An aspartate, the last of three consecutive acidic residues, sits in a helical stretch of an antibiotic biosynthesis monooxygenase from Hyphomicrobiales. This protein was the target, and the binder was a nanobody.

Target sequence: MIVITGTFDLKPEQREEAFSLFGEMAKASLAEDGCSAYAFFEDVARANHFRVYEEWADEDAVAFHFATPHMTVFLEGLGQIRPSNMDIEKIIVSSSGPLKNT

Starting nanobody: QVQLVETGGGLVQPGGSLRLSCTASGFTFSSYPMTWYRQAPGKQRELVAVIVRSGDRTNYTDSVRGRFTISRDNTKNMVYLQMNSLKPEDTAVYYCNVLLNDSWGQGTQVTVSS

In silico complex, binder last:
Amino acid sequence: MIVITGTFDLKPEQREEAFSLFGEMAKASLAEDGCSAYAFFEDVARANHFRVYEEWADEDAVAFHFATPHMTVFLEGLGQIRPSNMDIEKIIVSSSGPLKNT
Amino acid sequence: QVQLVETGGGLVQPGGSLRLSCTASGFTFSSYPMTWYRQAPGKQRELVAVIVRSGDRTNYTDSVRGRFTISRDNTKNMVYLQMNSLKPEDTAVYYCNVLLNDSWGQGTQVTVSS
Repeated sequence: MIVITGTFDLKPEQREEAFSLFGEMAKASLAEDGCSAYAFFEDVARANHFRVYEEWADEDAVAFHFATPHMTVFLEGLGQIRPSNMDIEKIIVSSSGPLKNT
Repeated sequence: QVQLVETGGGLVQPGGSLRLSCTASGFTFSSYPMTWYRQAPGKQRELVAVIVRSGDRTNYTDSVRGRFTISRDNTKNMVYLQMNSLKPEDTAVYYCNVLLNDSWGQGTQVTVSS
């Protein structure tokens, strides 16, 4: 399992456009084979500071994701919005499961 | 160190064909899906095609689907791009890479002009 996650900032005037773009990206990405999570979150303590969180089955699922039409639309929209302070990471997960069984 | 060497570019007329090759080294080639990108003058680099680790599944951007075919040979650490029905819009420098890697080869120039 691969986790892609990172933080970024938006200008307040960009929120409405960005939320529309992010919503369409998340919806389309969740429909892909090998995507088990895709969401954007705002930090409750820091306005306009966001985290994207993504879960992918493997490297092949990630590669297919980057060739989708919704990725093309997303990257074009992102170029217009120009989020700042982007820090995106890829995490290779050795195991995962429900916390309730600990 | 990831190293990538692209070859096979050239000048071709519209409707023509080219086969690009990429030799990869410095990593376990068979453990990663491979990609072809292109960059036209004054434009950002864009993804063209992807191939899974085993080579049995591929995907393409809509602008090249049905015209381009990506393939790989894991015994030779090579990835290929067969380009058919070439259009002037396909004129670019073509690069292969591992997805999200920021180290690039020199690329190979493809020019489609009448």

On the target, that aspartate, Asp60, lay beside Glu59 and the loop residue Asp58. The helix continued into a hydrophobic patch of Val62, Ala63, Phe64, Phe66 and Ala67, with Lys90 on a nearby strand. Numbering runs sequentially along each chain and follows no antibody scheme.

All structures here were predicted, and every outcome was computed from their interfaces, not measured. Each design was made from, and compared with, the best so far, called the working design. Mutations were always in the nanobody.

## Design 1: position 33

In CDR1, proline 33, which rested against the target's Glu59 and Ala63, was changed to tyrosine. Predicted affinity fell sharply, and no reliable pose emerged. An aromatic ring may be too bulky for a spot so close to the helix.

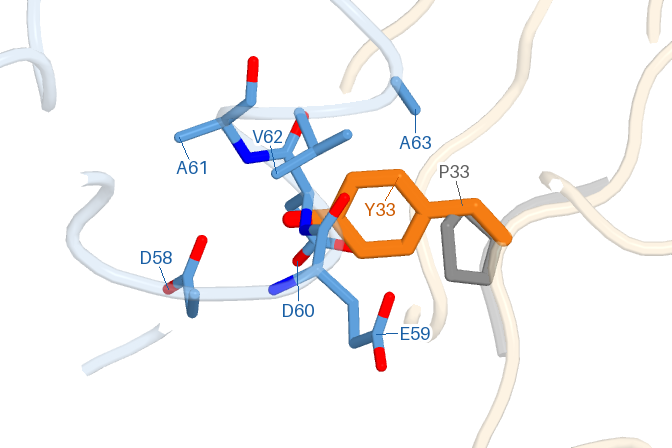
Proline 33 (gray, old) to tyrosine (orange, new), overlaid on the earlier pose near the target's Glu59, Asp60 and Ala63 (blue). Throughout, dashed lines are the polar contacts of just the one model drawn; the text follows the consensus of the predictions, so the two can differ.

## Design 2: positions 50, 53 and 99

This design changed valine 50 to isoleucine and arginine 53 to tyrosine in CDR2, and leucine 99 to glutamine in CDR3. On the target, Val50 had touched Ala63 and Ala67, while Leu99 covered Val62, Ala63 and Phe66. Arg53 had formed salt bridges with Asp58 and Asp60, plus a backbone hydrogen bond to Asp60.

The combination was computed to be strongly unfavorable, leaving the binding mode uncertain. Lost charge pairing and a polar amide on the hydrophobic patch were both plausible causes.

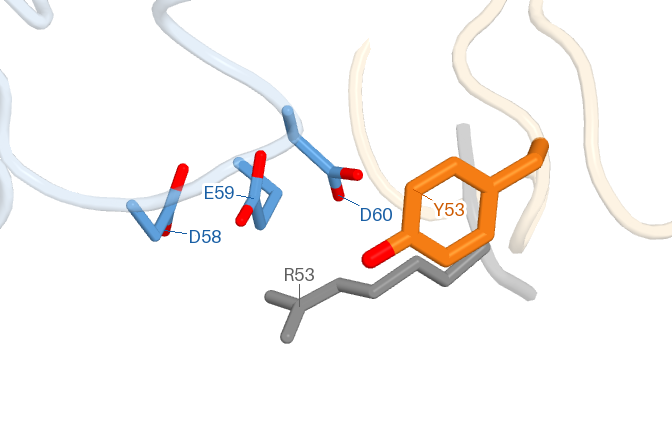
Arginine 53 to tyrosine, with the target's Asp58, Glu59 and Asp60.

## Design 3: position 99

Leucine 99, lying across the target's Val62, Ala63 and Phe66, was shortened to valine. Predicted affinity held steady, so the mutation was not kept. Valine retained Ala63 and Phe66 but lost Val62, while the binder's Tyr32 settled against Glu59. Reaching Val62 was apparently dispensable.

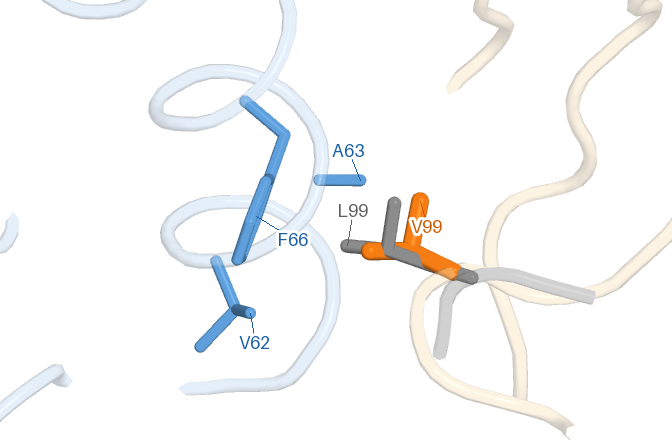
Leucine 99 to valine beside the target's Val62, Ala63 and Phe66.

## Design 4: positions 31, 52 and 102

The mutations were serine 31 to aspartate, valine 52 to isoleucine and aspartate 102 to proline. Only Val52 had steady target contacts, with Asp60 and Phe64. Predicted affinity fell.

Ile52 kept those partners, Pro102 found none, and the binder's Tyr32 leaned on the target's Glu59, which Asp31 grazed. Charge repulsion there, crowding at 52 or a stiffer CDR3 could each have contributed.

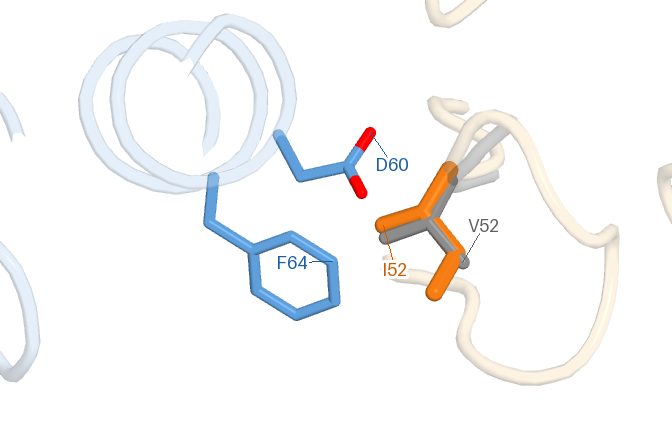
Valine 52 to isoleucine, with the target's Asp60 and Phe64.

## Design 5: positions 33, 52 and 53

Here proline 33 went to alanine, valine 52 to glycine and arginine 53 to serine. Together the old residues had covered the target's acidic run, Ala63 and Phe64. The computed effect was highly unfavorable, with no dependable placement of the nanobody. Shrinking all three probably removed too much packing and charge at once.

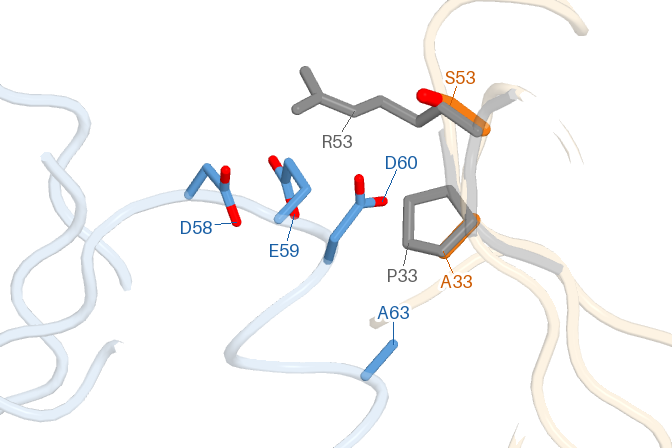
Arginine 53 to serine and proline 33 to alanine, overlaid on the earlier pose by the target's Asp58, Glu59, Asp60 and Ala63.

## Design 6: position 53

Arginine 53, partner of the target's Asp58 and Asp60, was mutated to serine on its own. Predicted affinity dropped.

Serine kept the backbone hydrogen bond to Asp60 and added another to that residue, but the salt bridges vanished. New contacts from the binder's Tyr32, Pro33 and Leu100, to Glu59, Asp60 and Lys90 respectively, did not compensate. A short, neutral hydroxyl seemed a poor substitute for a positive group spanning both carboxylates.

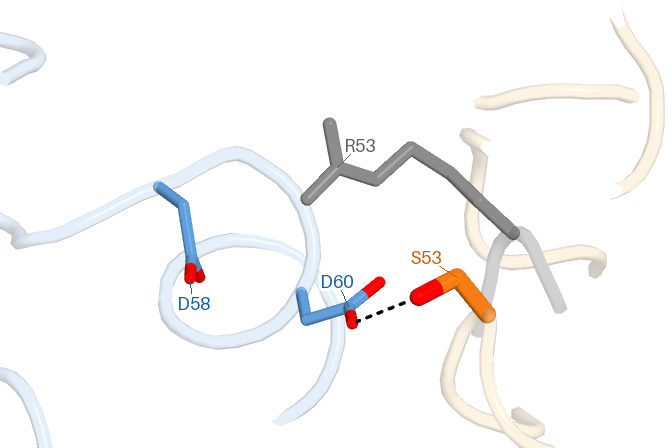
Arginine 53 to serine, facing the target's Asp58 and Asp60.

## Design 7: positions 53, 57 and 100

This design combined arginine 53 to lysine, arginine 57 to isoleucine and leucine 100 to isoleucine. The old residues had met the target's aspartate pair, Phe64 and Phe66, respectively. Predicted affinity fell steeply, and the pose became unreliable. Lysine preserved the charge at 53, but with both phenylalanine partners also altered, its adequacy remained unknown.

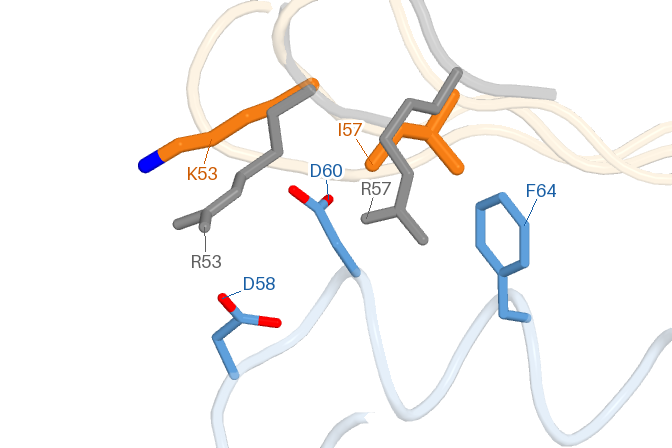
Arginine 53 to lysine and arginine 57 to isoleucine, overlaid on the earlier pose with the target's Asp58, Asp60 and Phe64.

## Design 8: position 32

Tyrosine 32, which only brushed the target's Glu59, became methionine. The mutation was computed to be neutral and was set aside. Methionine lay more fully against Glu59, but this contact at the rim apparently added little here.

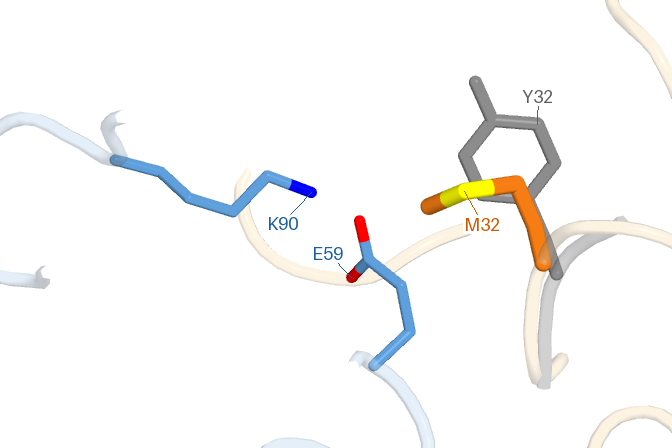
Tyrosine 32 to methionine, near the target's Glu59 and Lys90.

## Design 9: positions 50, 52 and 53

Within CDR2, valine 50 was changed to lysine, valine 52 to leucine and arginine 53 to threonine. Their target partners had been Ala63 and Ala67, Asp60 and Phe64, and the aspartate pair, respectively. A large fall in predicted affinity followed, without a credible complex. The likely problem was charge removed from the acidic end and added over the hydrophobic patch, though Leu52 may also have mattered.

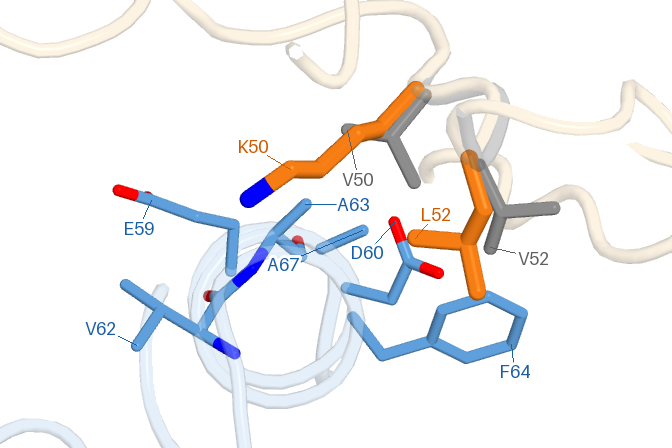
Valine 50 to lysine and valine 52 to leucine, overlaid on the earlier pose along the target's Asp60, Ala63, Phe64 and Ala67.

## Design 10: positions 52, 58 and 99

The mutations were valine 52 to threonine, threonine 58 to serine and leucine 99 to valine. Val52 had touched the target's Asp60 and Phe64, Thr58 had skimmed Phe64, and Leu99 had covered Val62, Ala63 and Phe66. Predicted affinity rose, and this became the working design.

Thr52 and Ser58 kept their predecessors' contacts, while Val99 gave up Val62. Elsewhere on the binder, Tyr32 settled on Glu59, Pro33 gained Asp60 and Val50 gained Phe64, while Asn59 lost Ala67. Threonine, valine-sized but polar, may suit the border between a carboxylate and a ring, although this design did not isolate it.

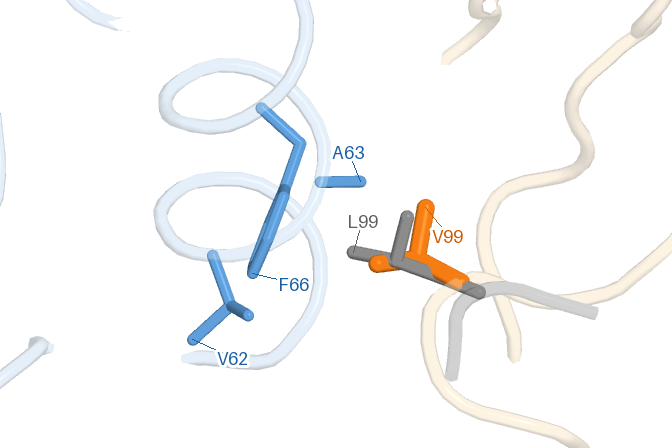
Leucine 99 to valine, against the target's Val62, Ala63 and Phe66.

## Design 11: position 58

Serine 58, in glancing contact with the target's Phe64, was returned to threonine. Predicted affinity was essentially unchanged, and serine stayed. Threonine made the same faint contact. Since Val99 alone had also been neutral, Thr52 emerged as the likeliest source of the preceding gain.

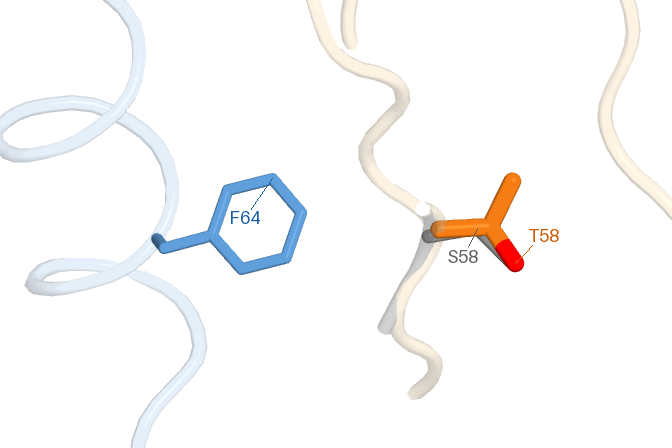
Serine 58 to threonine beside the target's Phe64.

## Design 12: positions 52, 58 and 99

This design took threonine 52 to isoleucine, serine 58 to threonine and valine 99 to leucine. On the target, Thr52 had contacted Asp60 and Phe64, Ser58 had grazed Phe64, and Val99 had met Ala63 and Phe66. The set was computed to be unfavorable.

Positions 52 and 58 kept their partners. The binder's Leu99 regained Val62 and its Asn59 regained Ala67, but Pro33 lost Asp60 and Val50 lost Phe64. Suspicion fell on the bulkier, nonpolar Ile52, because the other swaps had mattered little individually.

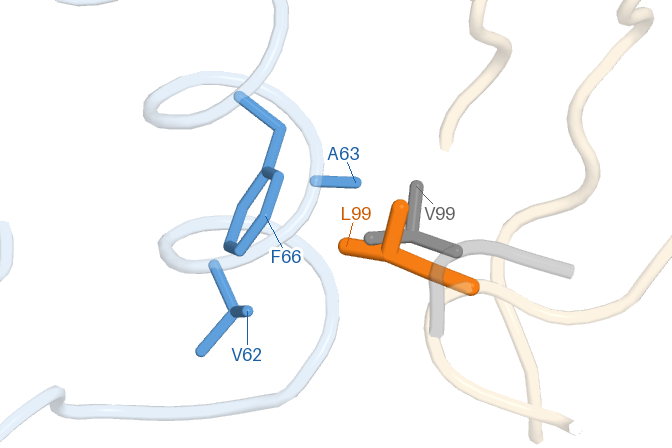
Valine 99 to leucine, with the target's Val62, Ala63 and Phe66.

## Design 13: position 53

Arginine 53, still paired with the target's Asp58 and Asp60, was changed to serine in the newer working design. Predicted affinity fell. Serine again hydrogen-bonded to Asp60 without replacing the salt bridges, suggesting that charge pairing mattered in both backgrounds.

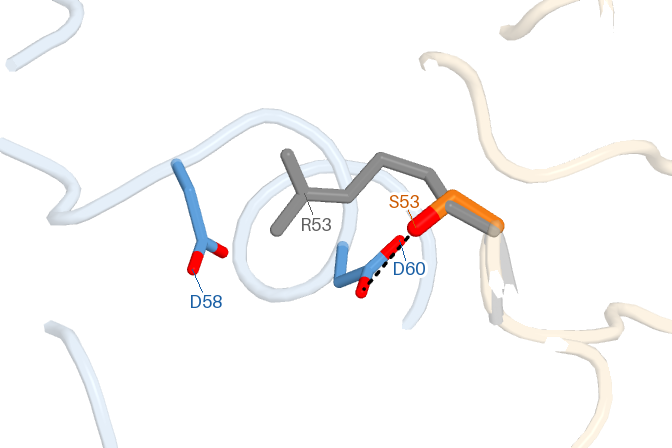
Arginine 53 to serine, opposite the target's Asp58 and Asp60.

## Design 14: position 57

Arginine 57, which lay against the target's Phe64, was mutated to glycine. This was computed to be severely unfavorable, and no trustworthy pose remained. Arginine's long side chain can cover an aromatic ring, so its removal may have uncovered Phe64. Glycine could also have loosened CDR2.

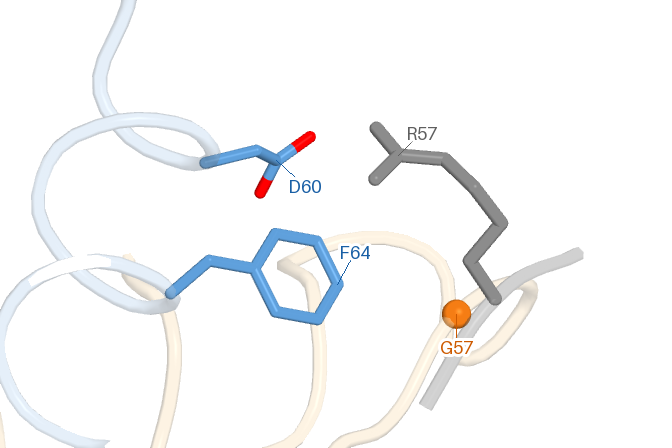
Arginine 57 to glycine, near the target's Asp60 and Phe64.

## Design 15: position 32

Tyrosine 32, now resting on the target's Glu59, was changed to methionine. The mutation was computed to be favorable and entered the working design. Methionine touched the same residue, so the contacts did not explain the gain. Its earlier neutrality suggested that the benefit depended on the surrounding mutations.

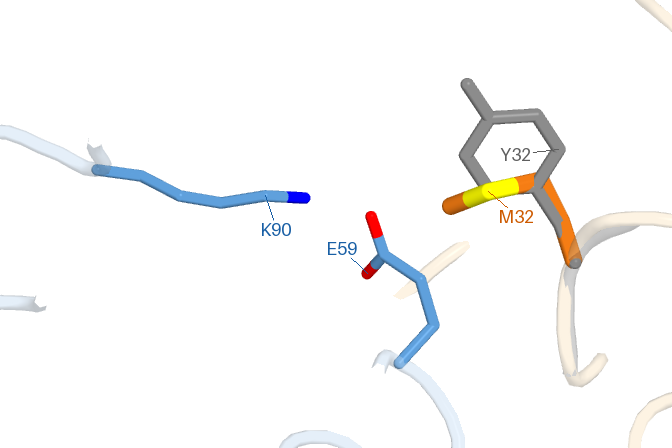
Tyrosine 32 to methionine, with the target's Glu59 and Lys90.

## Design 16: positions 32, 50 and 58

The mutations were methionine 32 to serine, valine 50 to glycine and serine 58 to histidine. On the target, Met32 had touched Glu59, Val50 had covered Ala63 and Phe64, and Ser58 had brushed Phe64. Predicted affinity fell heavily, and the nanobody could not be placed with confidence. Glycine may have left a central cavity, but the three effects could not be separated.

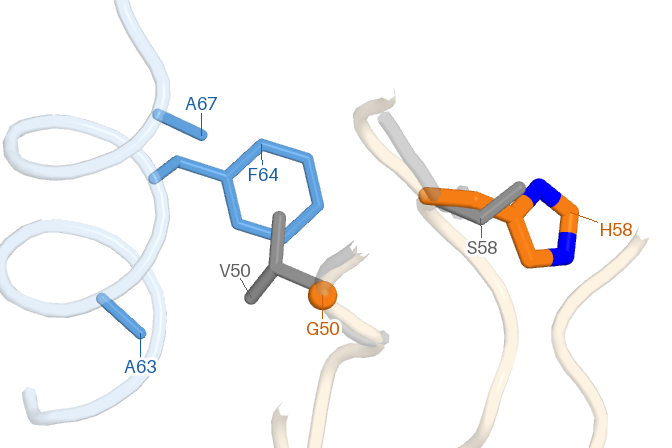
Valine 50 to glycine and serine 58 to histidine, overlaid on the earlier pose by the target's Ala63, Phe64 and Ala67.

## The resulting nanobody

Design 15 was the best overall, carrying Met32, Thr52, Ser58 and Val99. Its predicted affinity was far above that of the start, and its interface was modelled with moderate confidence.

Final sequence: QVQLVETGGGLVQPGGSLRLSCTASGFTFSSMPMTWYRQAPGKQRELVAVITRSGDRSNYTDSVRGRFTISRDNTKNMVYLQMNSLKPEDTAVYYCNVVLNDSWGQGTQVTVSS

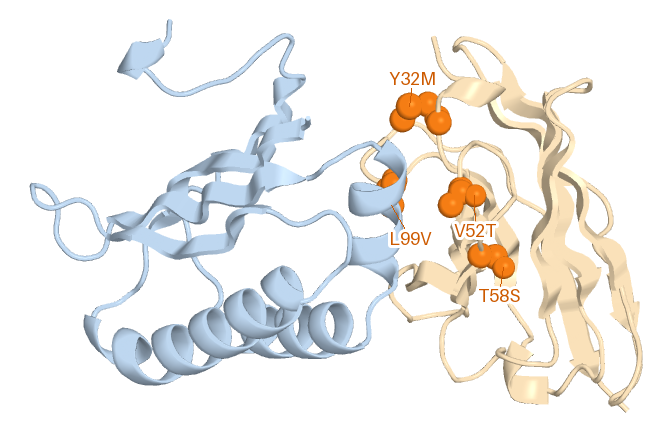
The whole final complex, with the target pale blue, the binder pale orange and side chains that differ from the start as orange spheres.

## What the target wants

The predictions favored arginine at binder position 53, pairing with the target's Asp58 and Asp60, and arginine at 57, covering Phe64. Between Asp60 and Phe64, they pointed to a small, polar threonine at 52. Near Glu59 they favored compact Pro33 and, in the Thr52 background, Met32.

The target's hydrophobic patch was met by aliphatic binder side chains: Val50 on Ala63 and Phe64, valine or leucine at 99 on Ala63, Leu100 on Phe66, and framework Leu47 on Phe66 and Ala67. Of these positions, only 99 was varied alone. Position 58 tolerated serine or threonine.

The clearest things to avoid, by prediction, were tyrosine at 33, serine at 53 and glycine at 57. Combined mutations also cautioned, less directly, against enlarging 52, placing charge or glycine at 50, and making 99 polar.